# Swapping side chains on a minibinder for a Borkfalkia deaminase

An aspartate sits on a strand of this target, offering a negative charge among aromatic rings and short loops. The target is a CMP/dCMP-type deaminase domain-containing protein from Candidatus Borkfalkia, and its partner here is a helical minibinder of 91 residues.

Target sequence: MTYAQMLALARSLLRPKQYSEYFSAGYVAAVLEGANGRYYTGVNIDLACGLGFCAERSAASAMITDGEVRVRRIVCVDSDGSLMTPCGSCREFLFQLSPENARAEFLVGEDPPRTVPLSQFLPYPWQAGREQKDDR

Starting binder: GERLKRELARLVERIREIIRDMSDPVEGAYRLKRAIEEALERVGPEASEELRMVFRKEILKLSMAPSYSDDQLRQIFVQVHRKFRWALAQL

Modelled complex:
């Protein structure tokens, strides 16, 4: 898929709804391209108790189930259809799946497509500090 | 109707202001909770059951503020603002 196709798919997944007193979903959507060339989709999960799941994590869980942990490209959209950057916990999550995910590209602009790699959002991952300790 | 739309628009703006101006996220969470509670009381009879669930769920989540780190609270605030912006857009 092109970035335009990934973005259209992500926007089509938006289905904001409050399902119960404790649960809503579909306010944010993500499309991931795995290194295997397959695409995975997810929406956010929002719980009254706890943080729930970001859309990227939901999509990545399907990718992991398929045996892939490496991400090439990511598109994430808010409920108004605008592009989103990943939250801090999703940045750490993706990096910990594989060090290669430092190069995963996030769509941050349209026409022309503009991307930012995960490494620019998370220049100092938790693992970097741990690896320094292990080297000592 | 128009009263519901006006009250939601006022709430959305108030949420934005609290998030912008807070220095302590736990205190900010309690200010958000109070603003949402007051808005629910003003619009309760006119709001759909689904909308009332949105209010109650966000109030409940914000009541748990001491259980979260500052970064987690900031994520929660973005989610709270998103929910009410969406609710307003449906009116």
């Amino acid at each position: 898929m092109t970035y335009a196709q990934m973005l259209a798919l992500a926007r089509s997944l938006l289905r904001p709804k409050q399902y119960s007193e404790y649960f809503s979903a579909g306010y944010v959507a993500a499309v991931l391209e795995g290194a295997n060339g397959r695409y995975y989709t997810g929406v956010n999960i929002d719980l009254a108790c706890g943080l729930g799941f970001c859309a990227e994590r939901s999509a990545a869980s399907a990718m992991i189930t398929d045996g892939e942990v490496r991400v090439r490209r990511i598109v994430c959209v808010d409920s108004d259809g605008s592009l989103m950057t990943p939250c801090g916990s999703c940045r750490e999550f993706l990096f910990q799946l594989s060090p290669e995910n430092a190069r995963a590209e996030f769509l941050v602009g349209e026409d022309p497509p503009r991307t930012v790699p995960l490494s620019q959002f998370l220049p100092y991952p938790w693992q970097a500090g741990r690896e320094q300790k292990d080297d000592r | 109707g128009e009263r519901l739309k006006r009250e939601l628009a006022r709430l959305v703006e108030r949420i934005r202001e609290i998030i912008r101006d807070m220095s302590d996220p736990v205190e900010g969470a309690y200010r958000l909770k109070r603003a949402i509670e007051e808005a629910l009381e003003r619009v309760g009879p006119e709001a759909s059951e689904e909308l009332r669930m949105v209010f109650r769920k966000e109030i409940l989540k914000l009541s748990m503020a001491p259980s979260y780190s500052d970064d987690q609270l900031r994520q929660i605030f973005v989610q709270v603002h998103r929910k009410f912006r969406w609710a307003l857009a449906q009116l």

Every structure and outcome here is computed, so changes in binding are predictions and not measurements.

That aspartate is the target's Asp46, and the binder faces the site mainly with its third and fourth helices. All swaps are in the binder. Each variant is built on, and compared with, the best design so far, called the parent.

## Glutamate 50 to arginine and lysine 61 to arginine

What does this pair do to the binder's affinity?

Result: It lowers predicted affinity. In the parent, Glu50 hydrogen-bonds to the backbone of target Gln18, while Lys61 forms a salt bridge with target Asp46. The variant cannot be placed reliably on the target, so neither swap can be singled out.

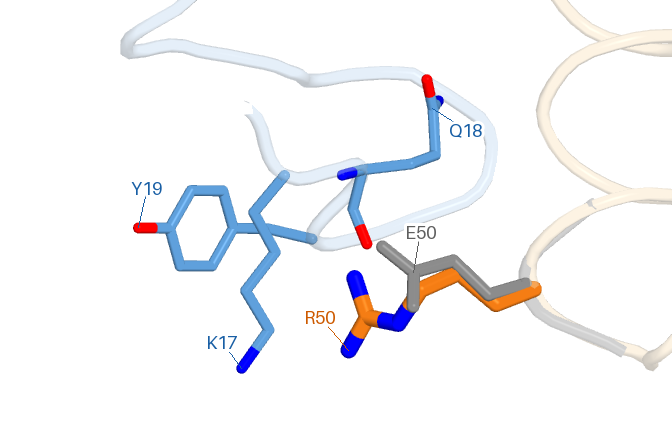
Glutamate 50 to arginine, overlaid on the parent's pose near target Lys17, Gln18 and Tyr19, with the old side chain gray, the new one orange and the target blue. These views use one predicted model apiece and draw its polar contacts as dashes; only those that persist from model to model count as bonds in the text.

## Glutamate 50 to lysine and arginine 82 to asparagine

How is binding affected by these two swaps?

Result: Negatively, the prediction says. The variant gives up both Glu50 and the arginine that pairs with target Asp78, and its position on the target is uncertain. Either loss could matter.

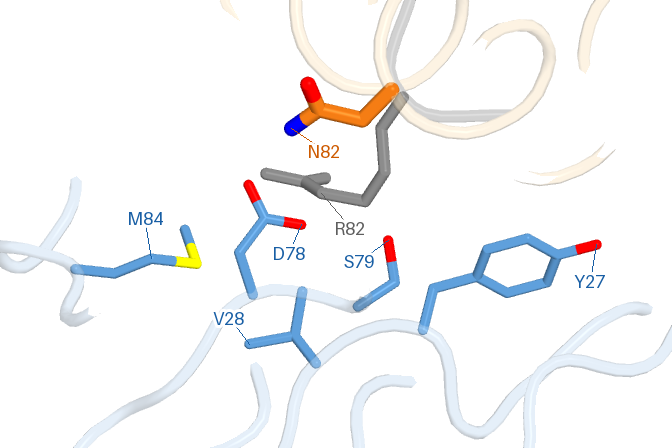
Arginine 82 to asparagine, overlaid on the parent's pose near target Tyr27, Val28 and Asp78.

## Glutamate 49 to histidine and isoleucine 76 to leucine

Do these swaps make the binder stick better?

Result: No, modelled binding is worse. The parent's Glu49 lies near a like charge, target Glu21, and its Ile76 rests on target Leu51. Removing a repulsion sounds helpful, but no dependable pose emerges to explain the result. The starting design remains the parent.

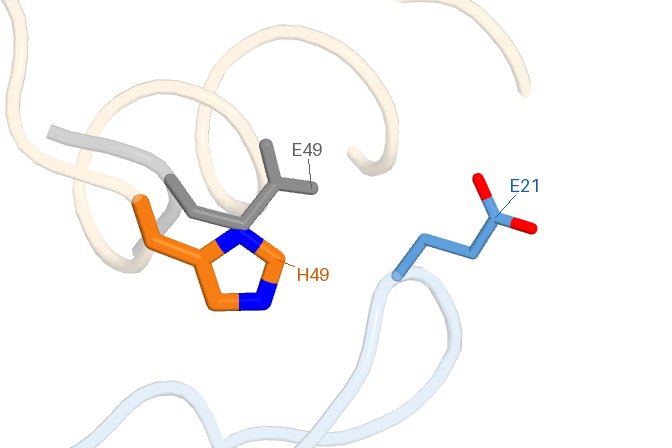
Glutamate 49 to histidine, with target Glu21.

## Lysine 57 to methionine and tryptophan 86 to tyrosine

With this pair, is binding tightened or loosened?

Result: Tightened a great deal, by the look of the prediction. Met57, in the third helix, gives up the lysine's salt bridge to target Asp46 and its contact with Gln18, but still nestles among target Glu21, Tyr22, Phe23, Asp46, Leu47 and Ala48. An uncharged chain may suit this partly greasy hollow, since enclosing a charge means stripping away its water.

Tyr86 keeps the tryptophan's contacts with target Pro16 and Tyr27 but leaves Ser79. Elsewhere, binder Gln79 now touches target Asp46, and binder Lys83 gains a hydrogen bond to target Gln18. The swaps share the credit, and both carry forward.

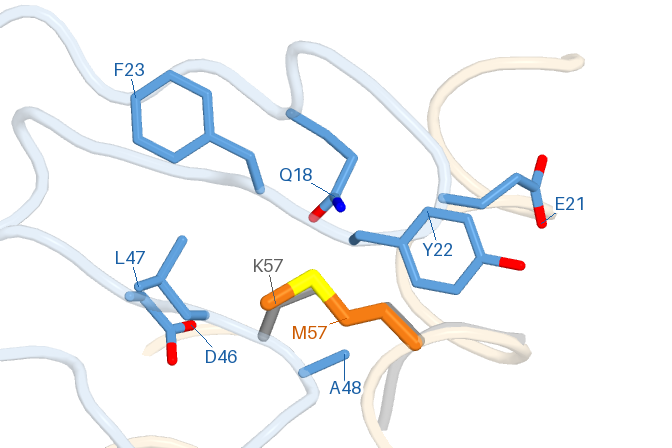
Lysine 57 to methionine, among target residues including Tyr22, Phe23, Asp46 and Leu47.

## Leucine 60 to tyrosine

What does this swap do to affinity?

Result: It raises predicted affinity. Leu60 touches target Tyr22 and Ala48, whereas the tyrosine touches only Ala48. A broad ring may cover that small residue better, though the contacts alone do not explain the gain. Tyr60 joins the parent.

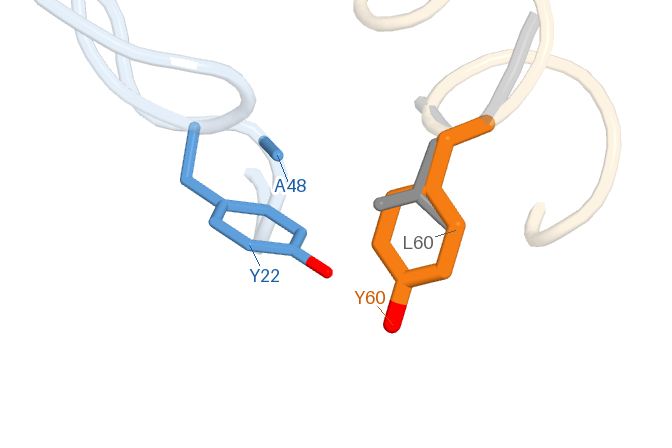
Leucine 60 to tyrosine, with target Tyr22 and Ala48.

## Glutamate 58 to isoleucine

How does binding respond to isoleucine here?

Result: Negatively, in the model. Glu58 sits near the like charge of target Asp46, and isoleucine makes no lasting target contact. Binder Lys61 gains hydrogen bonds to the target's backbone, but binder Gln79 loses its hydrogen bond and packing with Asp46. Perhaps the glutamate helps arrange its neighbors, so the parent keeps it.

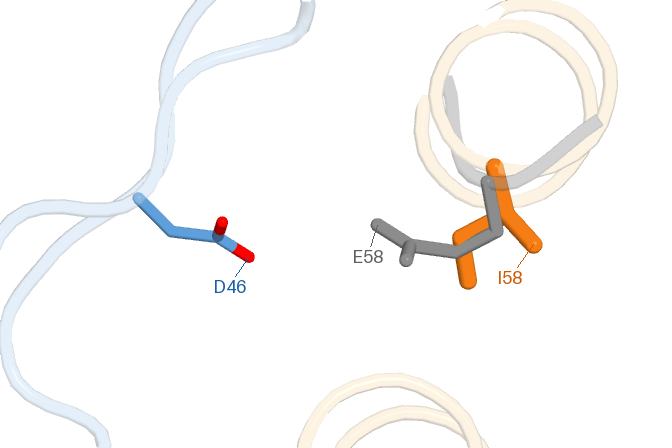
Glutamate 58 to isoleucine, with target Asp46.

## Arginine 82 to phenylalanine

Does phenylalanine make the binder hold on better?

Result: No, predicted binding is far worse. From the fourth helix, the ring still lies against target Tyr27 and Val28, but it cannot replace the salt bridge to Asp78. Binder Gln79 also loses its hydrogen bond to target Asp46. Arginine probably suits this spot because it offers both a long stem for packing and a charged tip.

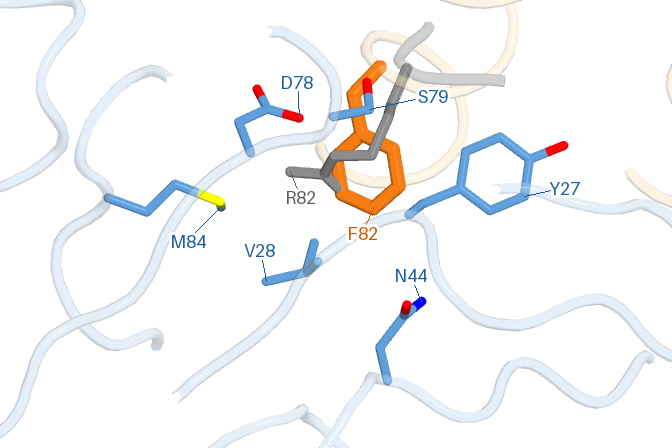
Arginine 82 to phenylalanine, near target Tyr27, Val28 and Asp78.

## Arginine 85 to asparagine

Does this swap tighten or loosen binding?

Result: Seemingly neither, as modelled. Arg85 also forms a salt bridge with target Asp78, and asparagine drops that contact. With Arg82 still in place, a second partner for the aspartate may add little. The parent is unchanged.

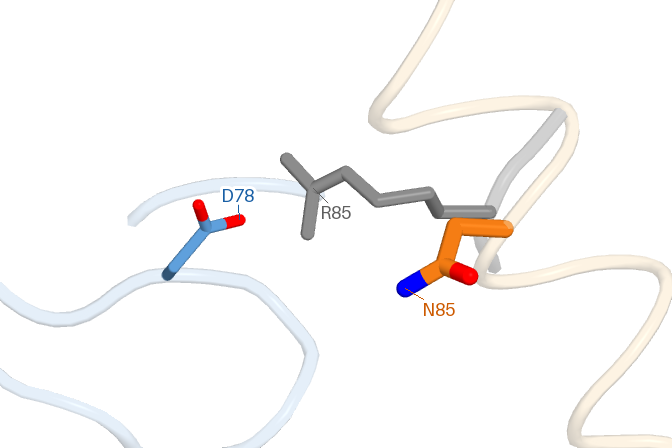
Arginine 85 to asparagine, with target Asp78.

## Glutamate 49 to asparagine and lysine 61 to arginine

What do these swaps do to affinity?

Result: They lower computed affinity. Asn49 removes the like charge near target Glu21. Arg61 still touches target Ala48 but lacks the lysine's salt bridge to Asp46, and binder Gln79 lets go of that aspartate too. A weaker hold on Asp46 is a plausible cause, although the two swaps cannot be separated.

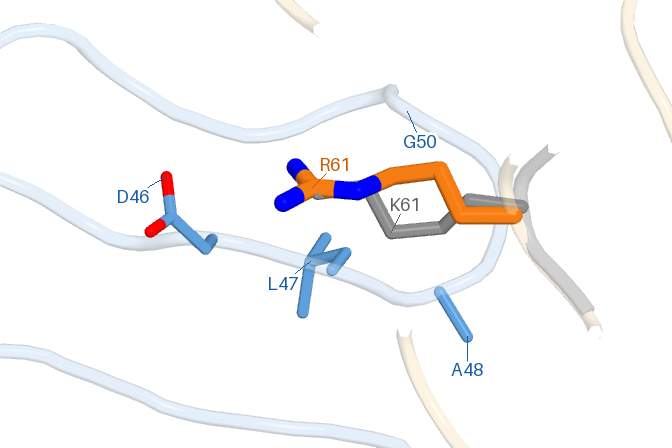
Lysine 61 to arginine, near target Asp46, Leu47 and Ala48.

## Arginine 56 to asparagine

How is binding affected by asparagine at this position?

Result: It isn't, really, according to the prediction. Arg56 forms a salt bridge with target Glu21, while asparagine hydrogen-bonds to the same residue and rests against it. A neutral polar partner appears to be enough, but with no gain the parent keeps arginine.

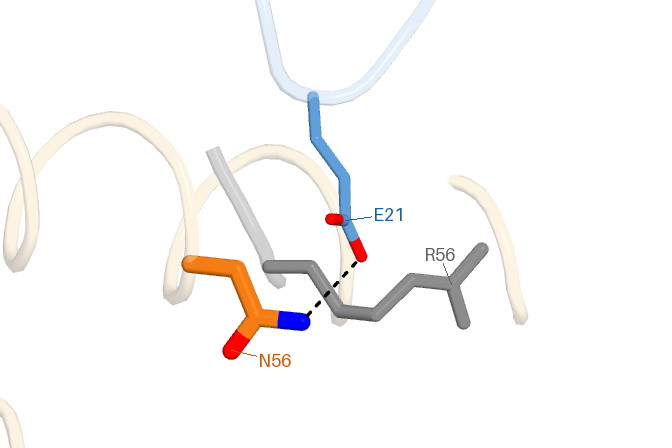
Arginine 56 to asparagine, with target Glu21.

## Arginine 56 to glycine

Does glycine make the binder stick better?

Result: No, modelled binding is much worse. Glycine has no side chain to offer target Glu21, and binder Tyr68 and Gln79 lose contacts as well. Since asparagine is tolerated, charge alone is an unlikely explanation. The missing contact may matter, as may glycine's tendency to loosen a helix.

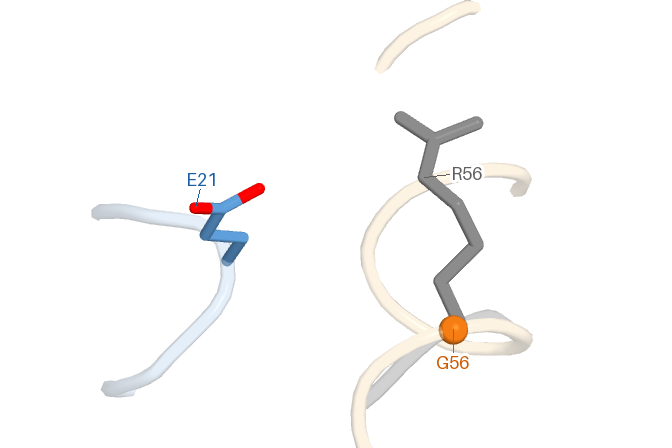
Arginine 56 to glycine, with target Glu21.

## Lysine 83 to tryptophan

With tryptophan here, is binding tighter or looser?

Result: Far looser, going by the prediction. Lys83 hydrogen-bonds to target Gln18 and Ser24, lies against Tyr27 and forms a salt bridge with Asp46. With tryptophan, the binder finds no convincing placement. A bulky, neutral ring is probably a poor fit for this polar junction.

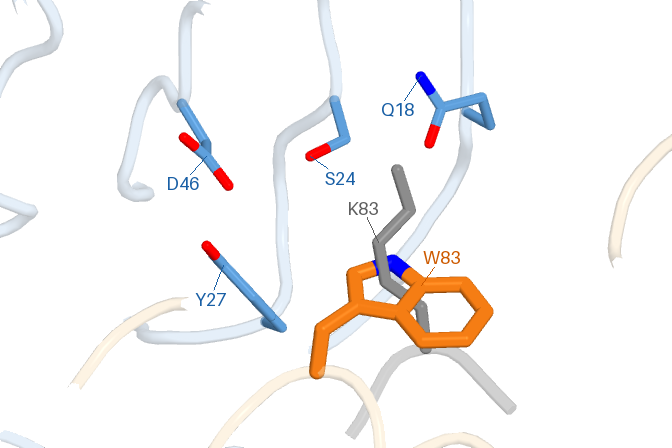
Lysine 83 to tryptophan, with target Gln18, Ser24, Tyr27 and Asp46.

## Methionine 57 to glutamine

What happens to affinity with this swap?

Result: Predicted affinity falls. Glutamine adds hydrogen bonds to target Gln18 and the backbone of Asp46, but no longer packs against Asp46 or Leu47. Binder Gln79 also loses its hold on target Asp46. The hollow seems to value nonpolar packing above extra hydrogen bonds, and Met57 stays.

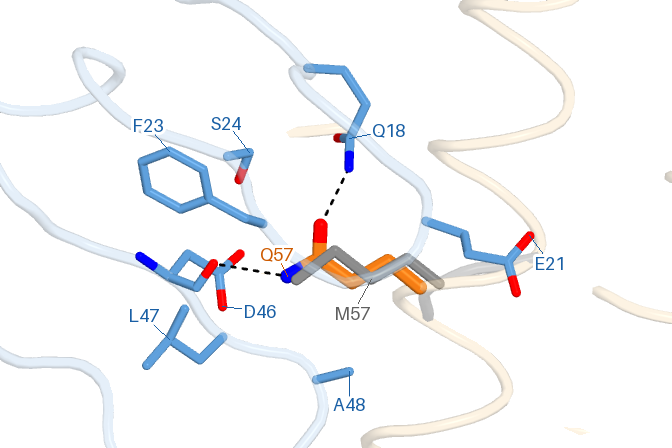
Methionine 57 to glutamine, near target Gln18, Phe23, Asp46 and Leu47.

## Tyrosine 60 to valine and glutamine 75 to tryptophan

How does this pair affect binding?

Result: Negatively, as computed. Val60 only grazes target Ala48. Trp75 keeps the glutamine's contact with target Cys87 and trades a hydrogen bond to Ser89 for packing on Gly52, Phe53 and Cys54. Binder Gln79 again parts from target Asp46. Either swap could be responsible, and neither is kept.

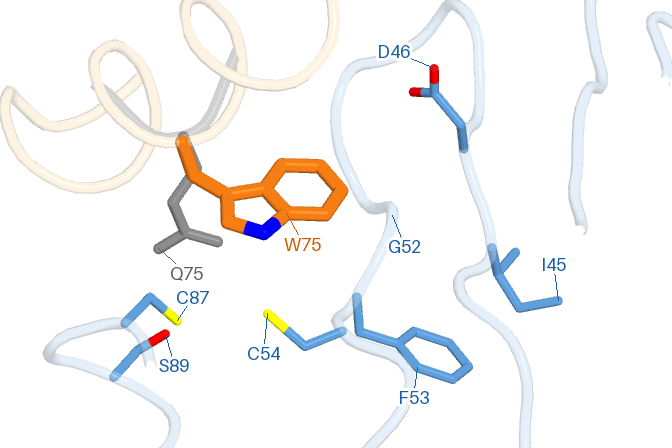
Glutamine 75 to tryptophan, near target Gly52, Phe53, Cys54, Cys87 and Ser89.

## Valine 80 to alanine

Does alanine help the binder stick?

Result: Yes, predicted binding improves. Neither side chain makes steady contact with the target, so the contacts offer no explanation. Alanine favors helices more than valine does and might steady the fourth helix, which carries Arg82 and Lys83. Ala80 enters the parent.

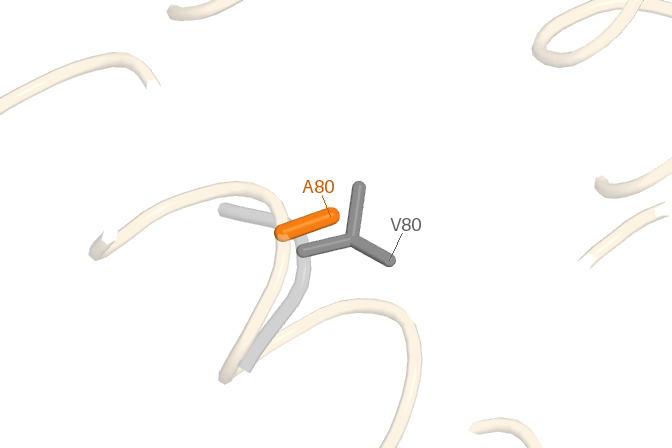
Valine 80 to alanine, with no target residue close enough to draw.

## Methionine 57 to asparagine

Is binding tightened or loosened by this swap?

Result: Loosened, by the look of the model. The shorter, polar side chain touches target Gln18, Glu21 and Tyr22 but loses Phe23, Asp46, Leu47 and Ala48. Together with the lysine and glutamine designs, this suggests the hollow wants both length and nonpolar character.

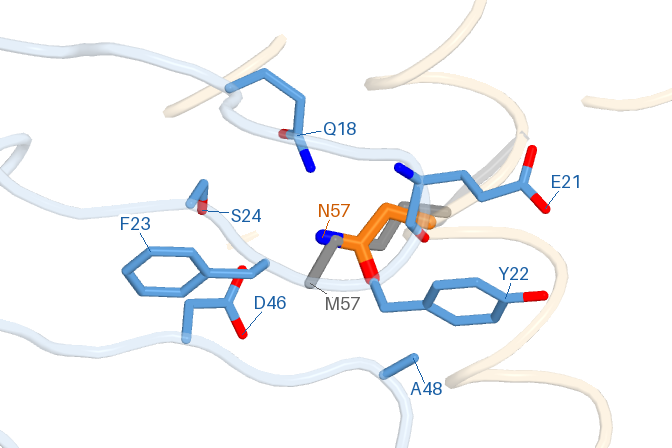
Methionine 57 to asparagine, near target Gln18, Glu21, Tyr22 and Phe23.

## Tyrosine 86 to methionine

What does methionine here do to affinity?

Result: It lowers predicted affinity. Methionine keeps contact with target Tyr27 but exchanges Pro16 for Ser79. Aromatic rings often stack well on proline, and both tryptophan and tyrosine reach Pro16, so a flat ring may be what this position needs.

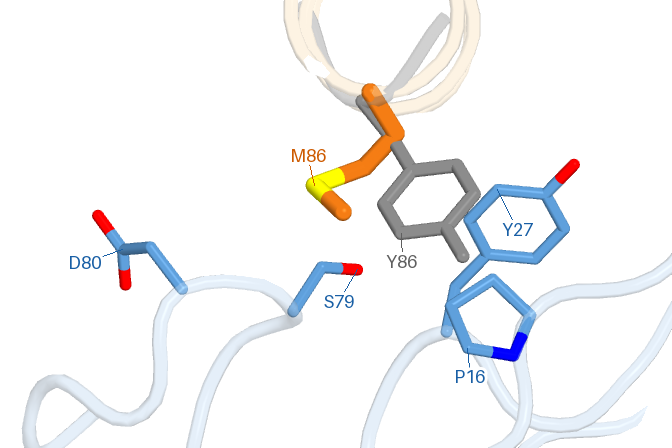
Tyrosine 86 to methionine, near target Pro16, Tyr27 and Ser79.

## Alanine 39 to isoleucine

How is binding affected by the larger side chain?

Result: Hardly at all, in the prediction. This position in the second helix has no steady target contact before or after. Binder Arg56 picks up some packing on target Glu21 to no evident benefit, and the swap is not kept.

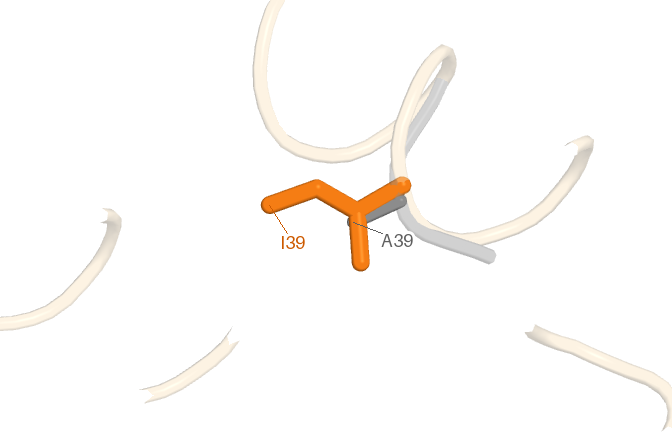
Alanine 39 to isoleucine, with no target residue close enough to draw.

## Isoleucine 18 to alanine

Does this swap improve the binder's grip?

Result: No, modelled binding stays roughly where it is. The binder's Ile18 lies in the first helix, away from the interface, and alanine makes no target contact either. The parent stands.

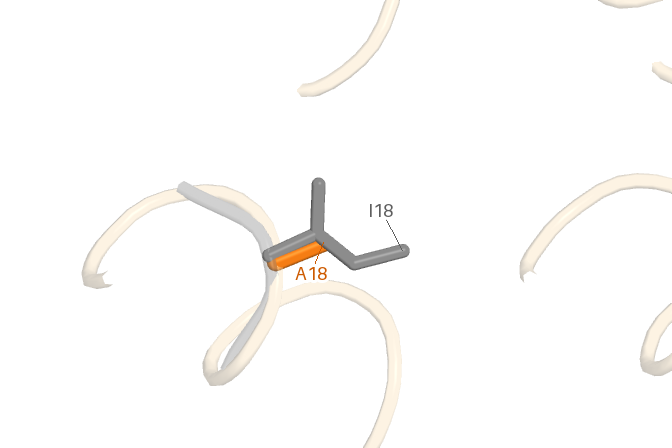
Isoleucine 18 to alanine, with no target residue close enough to draw.

## What this target wants from a binder

The best design carries four swaps: lysine 57 to methionine, leucine 60 to tyrosine, valine 80 to alanine and tryptophan 86 to tyrosine. It is predicted to bind far better than the starting design, with a confidently modelled interface.

Final binder: GERLKRELARLVERIREIIRDMSDPVEGAYRLKRAIEEALERVGPEASEELRMVFRMEIYKLSMAPSYSDDQLRQIFVQAHRKFRYALAQL

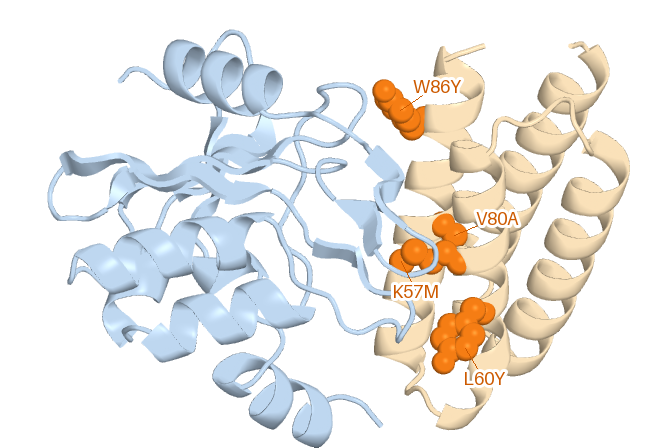
The final complex, with the target pale blue, the binder pale orange and the side chains that differ from the start as orange spheres.

On the binder's third helix, the predictions favor a long, nonpolar methionine at 57, in the hollow by target Tyr22, Phe23 and Leu47, and a tyrosine at 60 over target Ala48. Position 56 does well with a polar partner for target Glu21, either arginine or asparagine. Glu50 and Lys61 look worth keeping, although they change only in paired swaps.

On the fourth helix, the predictions favor Arg82 against target Asp78, Lys83 against target Asp46, a ring at 86 on target Pro16 and Tyr27, and alanine at 80. The salt bridge from binder Arg85 appears dispensable.

They disfavor aromatic rings at binder positions 82 and 83, glycine at 56 and amides at 57. They also urge caution about removing apparent repulsions, since no variant replacing binder Glu49 or Glu58 improves on its parent.